Target, a *Litorivivens* transcriptional regulator with an XRE-family helix-turn-helix domain: MNQKVKATKSERAAVVAEAVLETAHLLGMKDKTLAEVLGLSPGMVSNLRHGKAELEEGKHPFEMAVALIRIYRSLAGIVGLQEKHLRGWFNAHNADLGAVPAELVRKPQGLFTTLTYLDSHRAII

Starting nanobody (VHH): EVQLVESGGGLVQPGGSLRLSCAASGFDFEYNAMAWFRQAPGKEREGVSGINGRSGRTYYADSVKGRFTISSDNAKNTVYLQMNSLRPEDTAVYYCARIGPYLSLEITPSDVDYWGKGTLVTVSS

Co-folded model of the target and the binder:
């Protein structure tokens, strides 16, 4: 059990790091903004990108990464998979949220508010 | 816009080898994960192998580990599946697929955001 959990934990962390970098690209998010979302320095995001650092499961940056990936997946379920539509929604003022989602996600409260909003709308599929 | 074109399928004897190719266009290959799936007659599609375009991290189904090798050429936006020591149970239509940002270690059809048309591999005496 313990060996399996430790190996699985390391593998999950690597998958999440790869997925959040992909998510940021698909949403048009610059590294400085991604660093802010994750609660990391821009240098640390650069280290993640180049394989010189890891996200650690159970820590704040890992949890923020998971939330951002879930935002992408819920959004894609609503507006489809085209980058134009994803980025269009993400960067436009949303009347229901009273803000631009791209700005909201820079803070943890706004990140989870955006996720909750999208999850409540994804069921249409 | 997004295109995935598989090639390299055909008839091969047990113990033989084949190399499948998937030429991708319409998206930034480096910021996506790619996978091979297969579907045998009367069975559901199953994940065979995957590769992250940025990190080069790979995944293999247990049934193909040690026999199949996935690789990519980012300059050509092409993913390859080298299949060695082929068995009759490897007979299937093989699909190239693009995977959206992904939270799980298992690759399932629900993780695919774009499918190729497939290429038939037949392993028979």
């Amino acid at each position: 059990m313990n060996q399996k959990v430790k190996a699985t934990k390391s593998e999950r962390a690597a998958v999440v790091a790869e997925a959040v970098l992909e998510t940021a690209h698909l949403l048009g998010m610059k590294d400085k903004t991604l660093a802010e979302v994750l609660g990391l320095s821009p240098g640390m995001v650069s280290n993640l990108r180049h394989g010189k650092a890891e996200l650690e499961e159970g820590k704040h940056p890992f949890e923020m990464a998971v939330a951002l990936i879930r935002i992408y997946r819920s959004l894609a379920g609503i507006v489809g998979l085209q980058e134009k539509h994803l980025r269009g929604w993400f960067n436009a003022h949303n009347a229901d949220l009273g803000a631009v989602p791209a700005e909201l996600v820079r803070k943890p409260q706004g990140l989870f508010t955006t996720l909750t909003y999208l999850d409540s709308h994804r069921a249409i599929i | 816009e997004v295109q995935l074109v598989e090639s390299g399928g055909g008839l091969v004897q047990p113990g033989g080898s084949l190399r499948l190719s998937c030429a991708a266009s319409g998206f930034d290959f480096e910021y996506n994960a790619m996978a091979w799936f297969r579907q045998a007659p009367g069975k559901e599609r199953e994940g065979v192998s995957g590769i992250n375009g940025r990190s080069g991290r790979t995944y293999y189904a247990d049934s193909v580990k040690g026999r199949f090798t996935i690789s990519s050429d980012n300059a050509k936006n092409t993913v390859y599946l080298q299949m060695n020591s082929l068995r009759p149970e490897d007979t299937a239509v093989y699909y190239c697929a693009r995977i959206g940002p992904y939270l799980s270690l298992e690759i399932t059809p629900s993780d695919v955001d774009y499918w190729g048309k497939g290429t038939l591999v037949t392993v028979s005496s």

The site was a mostly helical face of the target. It included acidic residues (Glu11, Glu18, Glu22, Glu54), basic ones (Arg12, Arg49, Arg73), His25, and largely nonpolar ones such as Val15, Val16, Ala19, Leu21, Leu26, Ile69, Tyr72 and Leu81. Numbering is sequential along each chain and follows no antibody scheme.

Every structure and binding effect here was computed rather than measured. Each mutant was built on, and compared with, the best design so far, called the template. The first template was the starting nanobody, which could not be placed on the target with confidence.

Changing arginine 54 to serine in CDR2 reduced predicted binding. The substitution removed a long, positively charged side chain, but neither version had a reliable pose, so no contact could explain the loss.

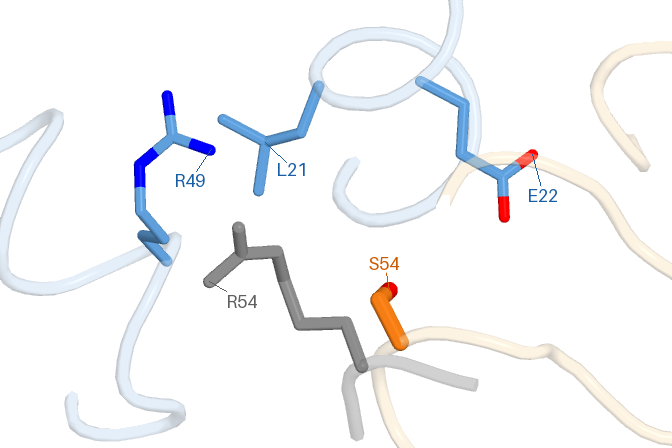
Arginine 54 to serine, with the old side chain in gray, the new one in orange, and target Leu21, Glu22 and Arg49 in blue. The close-ups each come from a single predicted structure, whose polar contacts are dashed; only those that persist from model to model count as bonds in the text.

A mutant combining tyrosine 31 to isoleucine, serine 55 to isoleucine and leucine 105 to methionine gave a predicted loss. It stripped hydroxyl groups from CDR1 and CDR2 and put a more flexible side chain in CDR3. Its placement remained uncertain, leaving the cause unknown, and the starting sequence stayed as the template.

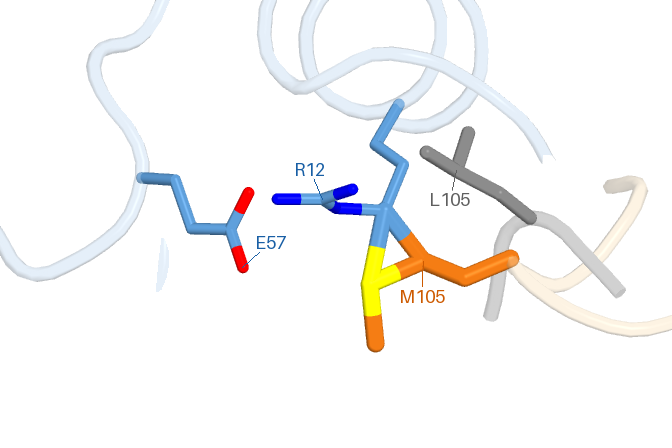
Leucine 105 to methionine, with the old binder laid onto the new pose, near target Arg12 and Glu57.

Leucine 103 to threonine in CDR3 improved predicted binding, and this mutant became the template. The nanobody now took up a defined position, in which Thr103 lay against target Val16 and Ile69 and hydrogen-bonded through its backbone to target Arg12. Threonine is shorter than leucine and branches closer to the main chain, which may have let the loop settle against the helices while still offering them a methyl group.

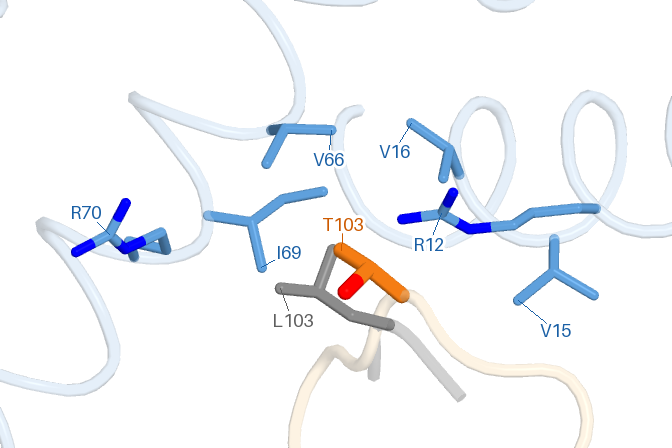
Leucine 103 to threonine, with target Arg12, Val15, Val16 and Ile69.

With tyrosine 102 to proline, the modelled interface deteriorated. Either residue touched target Val15, and the differences lay elsewhere. Binder Asp111 gained a salt bridge with target Arg73, but Thr103 came away from target Val16, and binder Asp28 lost its hydrogen bond to target His25. Proline restricts the backbone and may have bent CDR3 at its neighbor's expense. Tyr102 was kept.

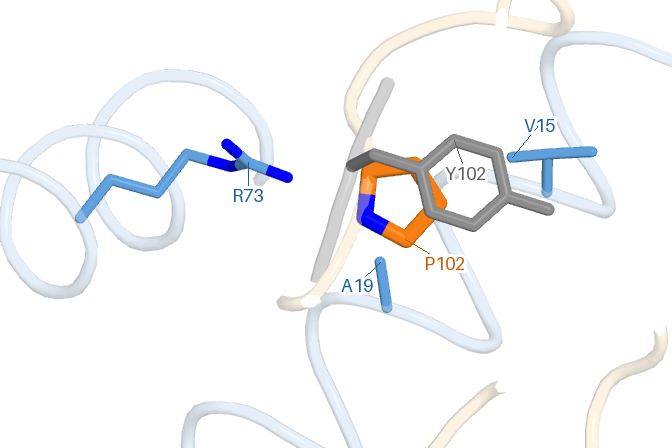
Tyrosine 102 to proline, with target Val15, Ala19 and Arg73.

Tyrosine 31 to glutamine was predicted to diminish binding sharply. In the template, this CDR1 tyrosine rested against target His25, whereas the mutant could not be positioned reliably. A broad aromatic ring can pack well on histidine, and this template may have depended on that support.

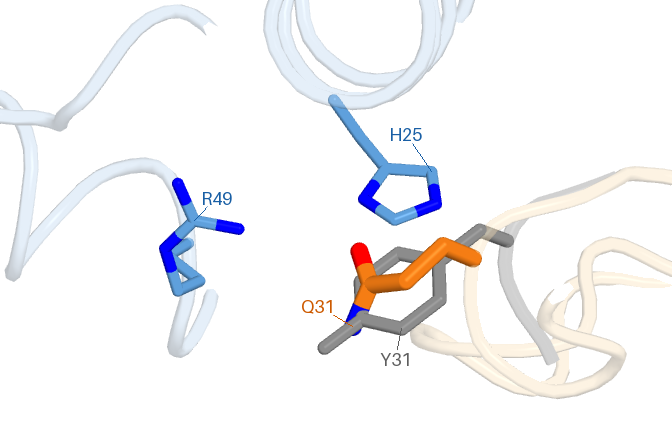
Tyrosine 31 to glutamine, with target His25 and Arg49.

Together, aspartate 28 to serine, serine 110 to alanine and tyrosine 114 to valine produced a large predicted loss. Asp28 had packed against and hydrogen-bonded to target His25, Tyr114 had leaned on target Leu81, and Ser110 had made no lasting contact. The mutant had no dependable pose. Shortening the contacting side chains was a plausible cause, although the individual effects could not be separated.

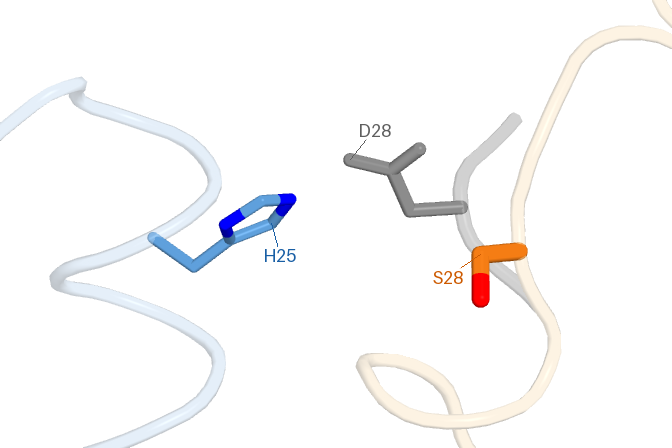
Aspartate 28 to serine, with target His25.

Asparagine 32 to isoleucine, tyrosine 59 to methionine and proline 101 to leucine, made in one mutant, greatly reduced predicted binding and left its placement unresolved. Asn32 had only grazed target Glu22 and Leu26, and Tyr59 had no consistent partner. Pro101, however, had sat against target Ala19, Leu26 and Tyr72. Replacing its compact ring with a longer side chain was therefore the likeliest problem, though it was not tested alone.

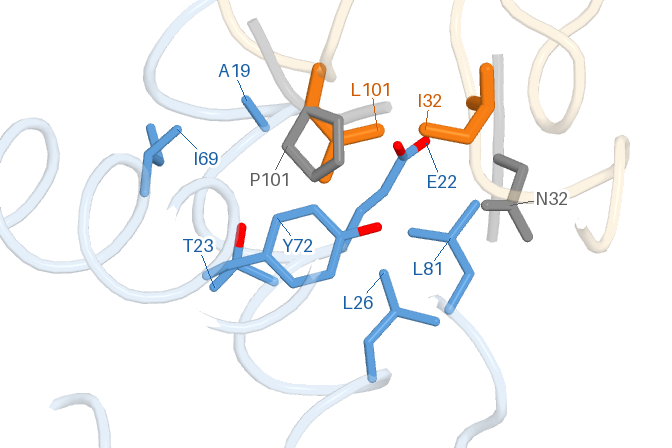
Proline 101 to leucine and asparagine 32 to isoleucine, with target Ala19, Glu22, Leu26 and Tyr72.

The combination of serine 55 to lysine, arginine 57 to tyrosine and leucine 105 to glutamate was expected to hurt badly. Target Glu18 had accepted a hydrogen bond from Ser55 and formed a salt bridge with Arg57, while Leu105 had packed along target Glu11 and Arg12. No convincing pose survived. Tyrosine could not replace the salt bridge, and the new glutamate may have been repelled by Glu11. Any separate effect of the lysine was hidden.

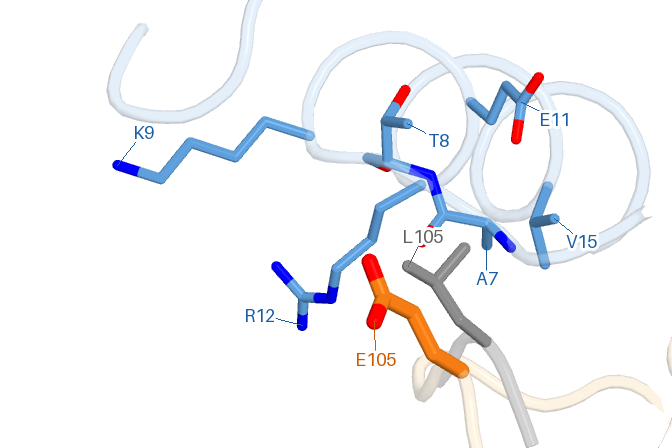
Leucine 105 to glutamate, with target Thr8, Glu11, Arg12 and Val15.

Leucine 105 to glycine alone caused a large predicted loss. It deleted the side chain that had lain along target Glu11 and Arg12, and the nanobody's position became uncertain. Charged residues have nonpolar stems that a leucine can cover, so lost packing may have mattered, as may the extra backbone freedom that glycine gave CDR3.

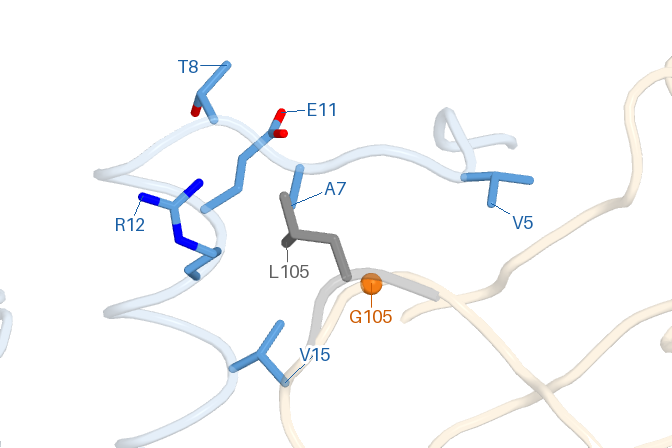
Leucine 105 to glycine, with target Ala7, Glu11, Arg12 and Val15.

When serine 104 to glutamine, leucine 105 to phenylalanine and aspartate 113 to tryptophan were combined, the modelled interface deteriorated severely. Ser104 had brushed target Val15, Leu105 had met target Glu11 and Arg12, and Asp113 had touched target Leu81. Each replacement was bulkier, so crowding might explain why no clear pose remained. The template still carried only the Thr103 substitution.

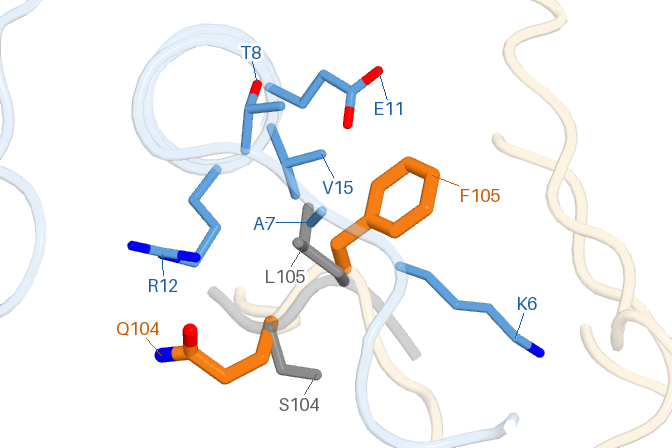
Leucine 105 to phenylalanine and serine 104 to glutamine, with target Thr8, Glu11, Arg12 and Val15.

Tyrosine 31 to glutamine, asparagine 52 to arginine and serine 55 to arginine were together predicted to boost binding, and all were carried forward. Asn52 had hydrogen-bonded to target Glu22, and Arg52 formed a salt bridge there while still packing against target Glu18. Arg55 likewise replaced the serine's hydrogen bond to Glu18 with a salt bridge, and it reached the backbone of target Leu48 with a hydrogen bond. Gln31 stayed against target His25 and added a hydrogen bond to target Arg49. Elsewhere, binder Pro101 gained contact with Glu22, while binder Asp28 lost its hydrogen bond to His25 and binder Arg57 its salt bridge with Glu18.

The target glutamates lay about a helical turn apart, forming an acidic patch well suited to long, positive side chains. Since Gln31 alone had been expected to hurt, the arginines probably drove the gain, but neither was isolated.

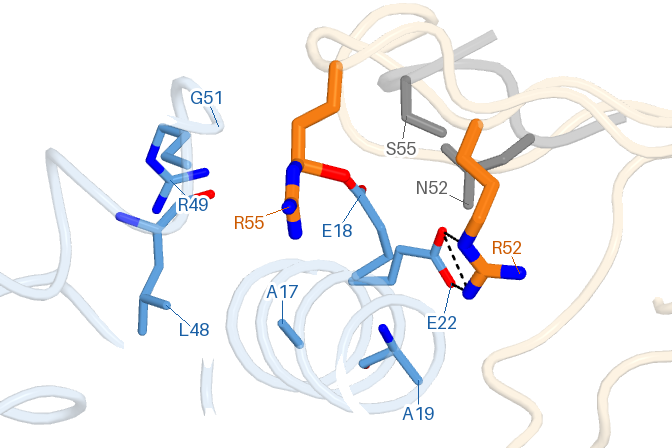
Serine 55 to arginine and asparagine 52 to arginine, with target Glu18, Glu22, Leu48 and Arg49.

For arginine 52 to methionine, arginine 55 to tyrosine and leucine 105 to threonine, predicted binding was strongly reduced. The mutant lacked the charges that had paired with target Glu22 and Glu18, and it could not be placed with confidence. This fitted a need for positive charge in CDR2, although losing the leucine beside target Glu11 and Arg12 could also have contributed. The template was retained.

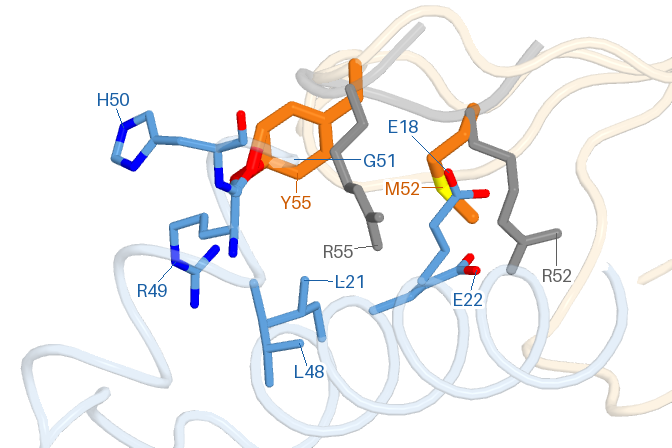
Arginine 55 to tyrosine and arginine 52 to methionine, with target Glu18, Leu21, Glu22 and Leu48.

Arginine 54 to serine, tried again on the current template, gave a predicted gain and was kept. Arg54 had pressed against target Arg49, bringing like charges together, whereas Ser54 lay against target Leu21. Binder Arg55 gained a hydrogen bond to the backbone of target Ala14, and binder Arg57 recovered its salt bridge with target Glu18, though binder Tyr102 left target Val15. The small, neutral residue may have relieved repulsion and crowding in a loop now rich in arginine. The same substitution had been a predicted loss in the starting nanobody, which had neither the added arginines nor a settled pose.

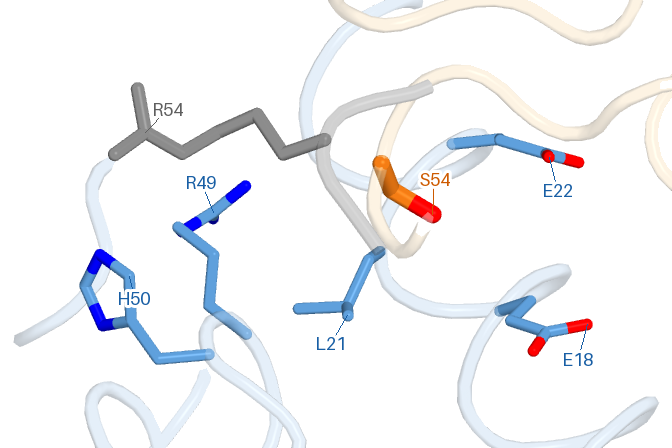
Arginine 54 to serine, with target Glu18, Leu21, Glu22 and Arg49.

Proline 101 to valine reduced predicted binding. Pro101 had nestled among target Ala19, Glu22, Thr23, Leu26 and Tyr72, with its backbone hydrogen-bonded to target Arg73. Valine preserved that bond and the packing against Ala19 and Tyr72, but lost Glu22, Thr23 and Leu26. The residues are similar in size and both nonpolar, so the ring's shape or its hold on the backbone seemed to matter.

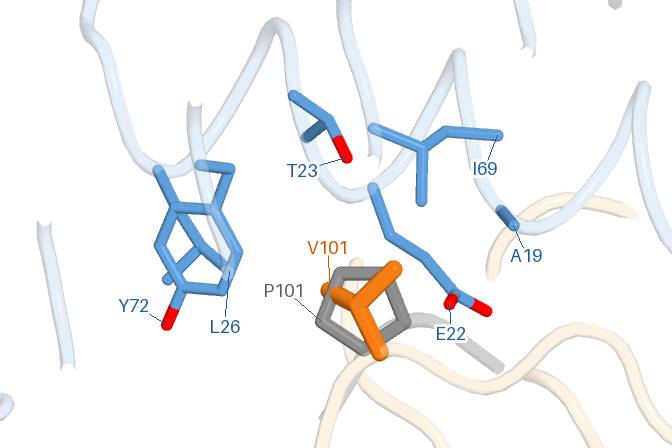
Proline 101 to valine, with target Ala19, Glu22, Thr23, Leu26 and Tyr72.

Proline 101 to threonine was predicted to diminish binding greatly. The proline's seat between target Ala19, Leu26 and Tyr72 gave way to an uncertain pose. Threonine resembles valine with a hydroxyl in place of a methyl, so the steeper loss suggested a cost for putting a polar group on this largely nonpolar surface, on top of losing the ring. Pro101 stayed.

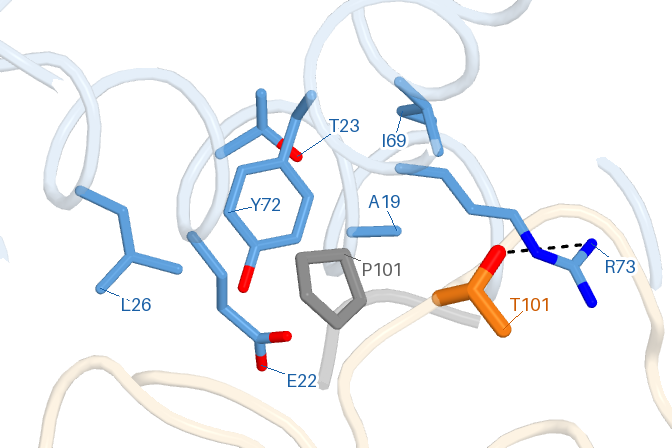
Proline 101 to threonine, with target Ala19, Leu26, Tyr72 and Arg73.

Aspartate 28 to leucine, asparagine 32 to valine and leucine 105 to alanine left predicted binding essentially unchanged, and they were not adopted. Leu28 gave up the aspartate's contact with target His25 and found no stable replacement. Val32 skimmed target His25 and Leu26, as the asparagine had, and also Glu22. Ala105 touched target Ala7 instead of Glu11. Leucine thus appeared dispensable in this setting, hinting that flexibility had contributed to the earlier glycine result, though the template differed and the substitutions might have offset one another.

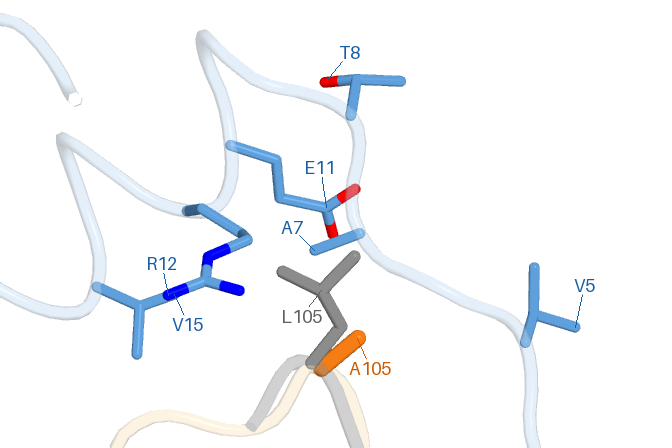
Leucine 105 to alanine, with target Ala7, Thr8, Glu11 and Arg12.

The best design overall carried tyrosine 31 to glutamine, asparagine 52 to arginine, arginine 54 to serine, serine 55 to arginine and leucine 103 to threonine. Its predicted binding was greatly improved over the start, and its interface was modelled with moderate confidence.

Final nanobody: EVQLVESGGGLVQPGGSLRLSCAASGFDFEQNAMAWFRQAPGKEREGVSGIRGSRGRTYYADSVKGRFTISSDNAKNTVYLQMNSLRPEDTAVYYCARIGPYTSLEITPSDVDYWGKGTLVTVSS

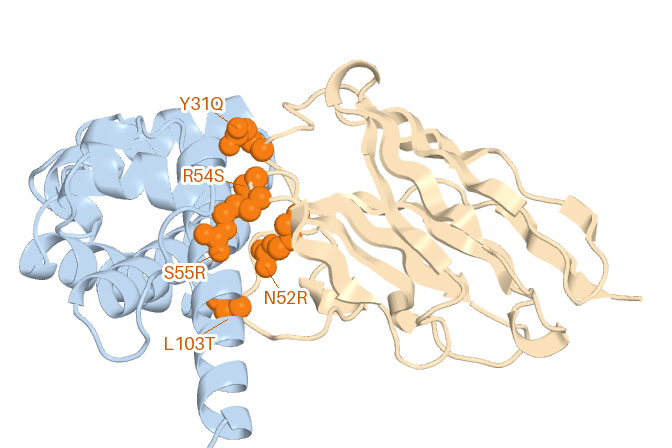
The whole final complex, with the target in pale blue, the binder in pale orange, and side chains that differ from the start as orange spheres.

For this target, the predictions favored a positively charged CDR2 facing the acidic patch. In the final model, binder Arg52 paired with target Glu18 and Glu22, Arg57 with Glu18, and Arg55 with Glu18 and Glu54, while also hydrogen-bonding to the target backbone at Ala14, Leu48 and Ala53. With those arginines present, small, neutral serine was preferred at binder position 54, near target Leu21 and Arg49. In CDR3, the predictions favored compact residues on the nonpolar surface: proline at 101 against target Ala19, Leu26 and Tyr72, and threonine at 103 against target Val16 and Ile69. Binder Asp28 and Gln31 on target His25, Leu105 on target Glu11, and Asp113 and Tyr114 on target Leu81 completed the interface.

The predictions argued against valine and especially threonine at binder position 101, proline at 102, glycine at 105, and glutamine at 31 without the added arginines. Less certainly, because those substitutions came in groups, they also disfavored removing the arginines at 52, 55 or 57 and adding bulk or negative charge around position 105.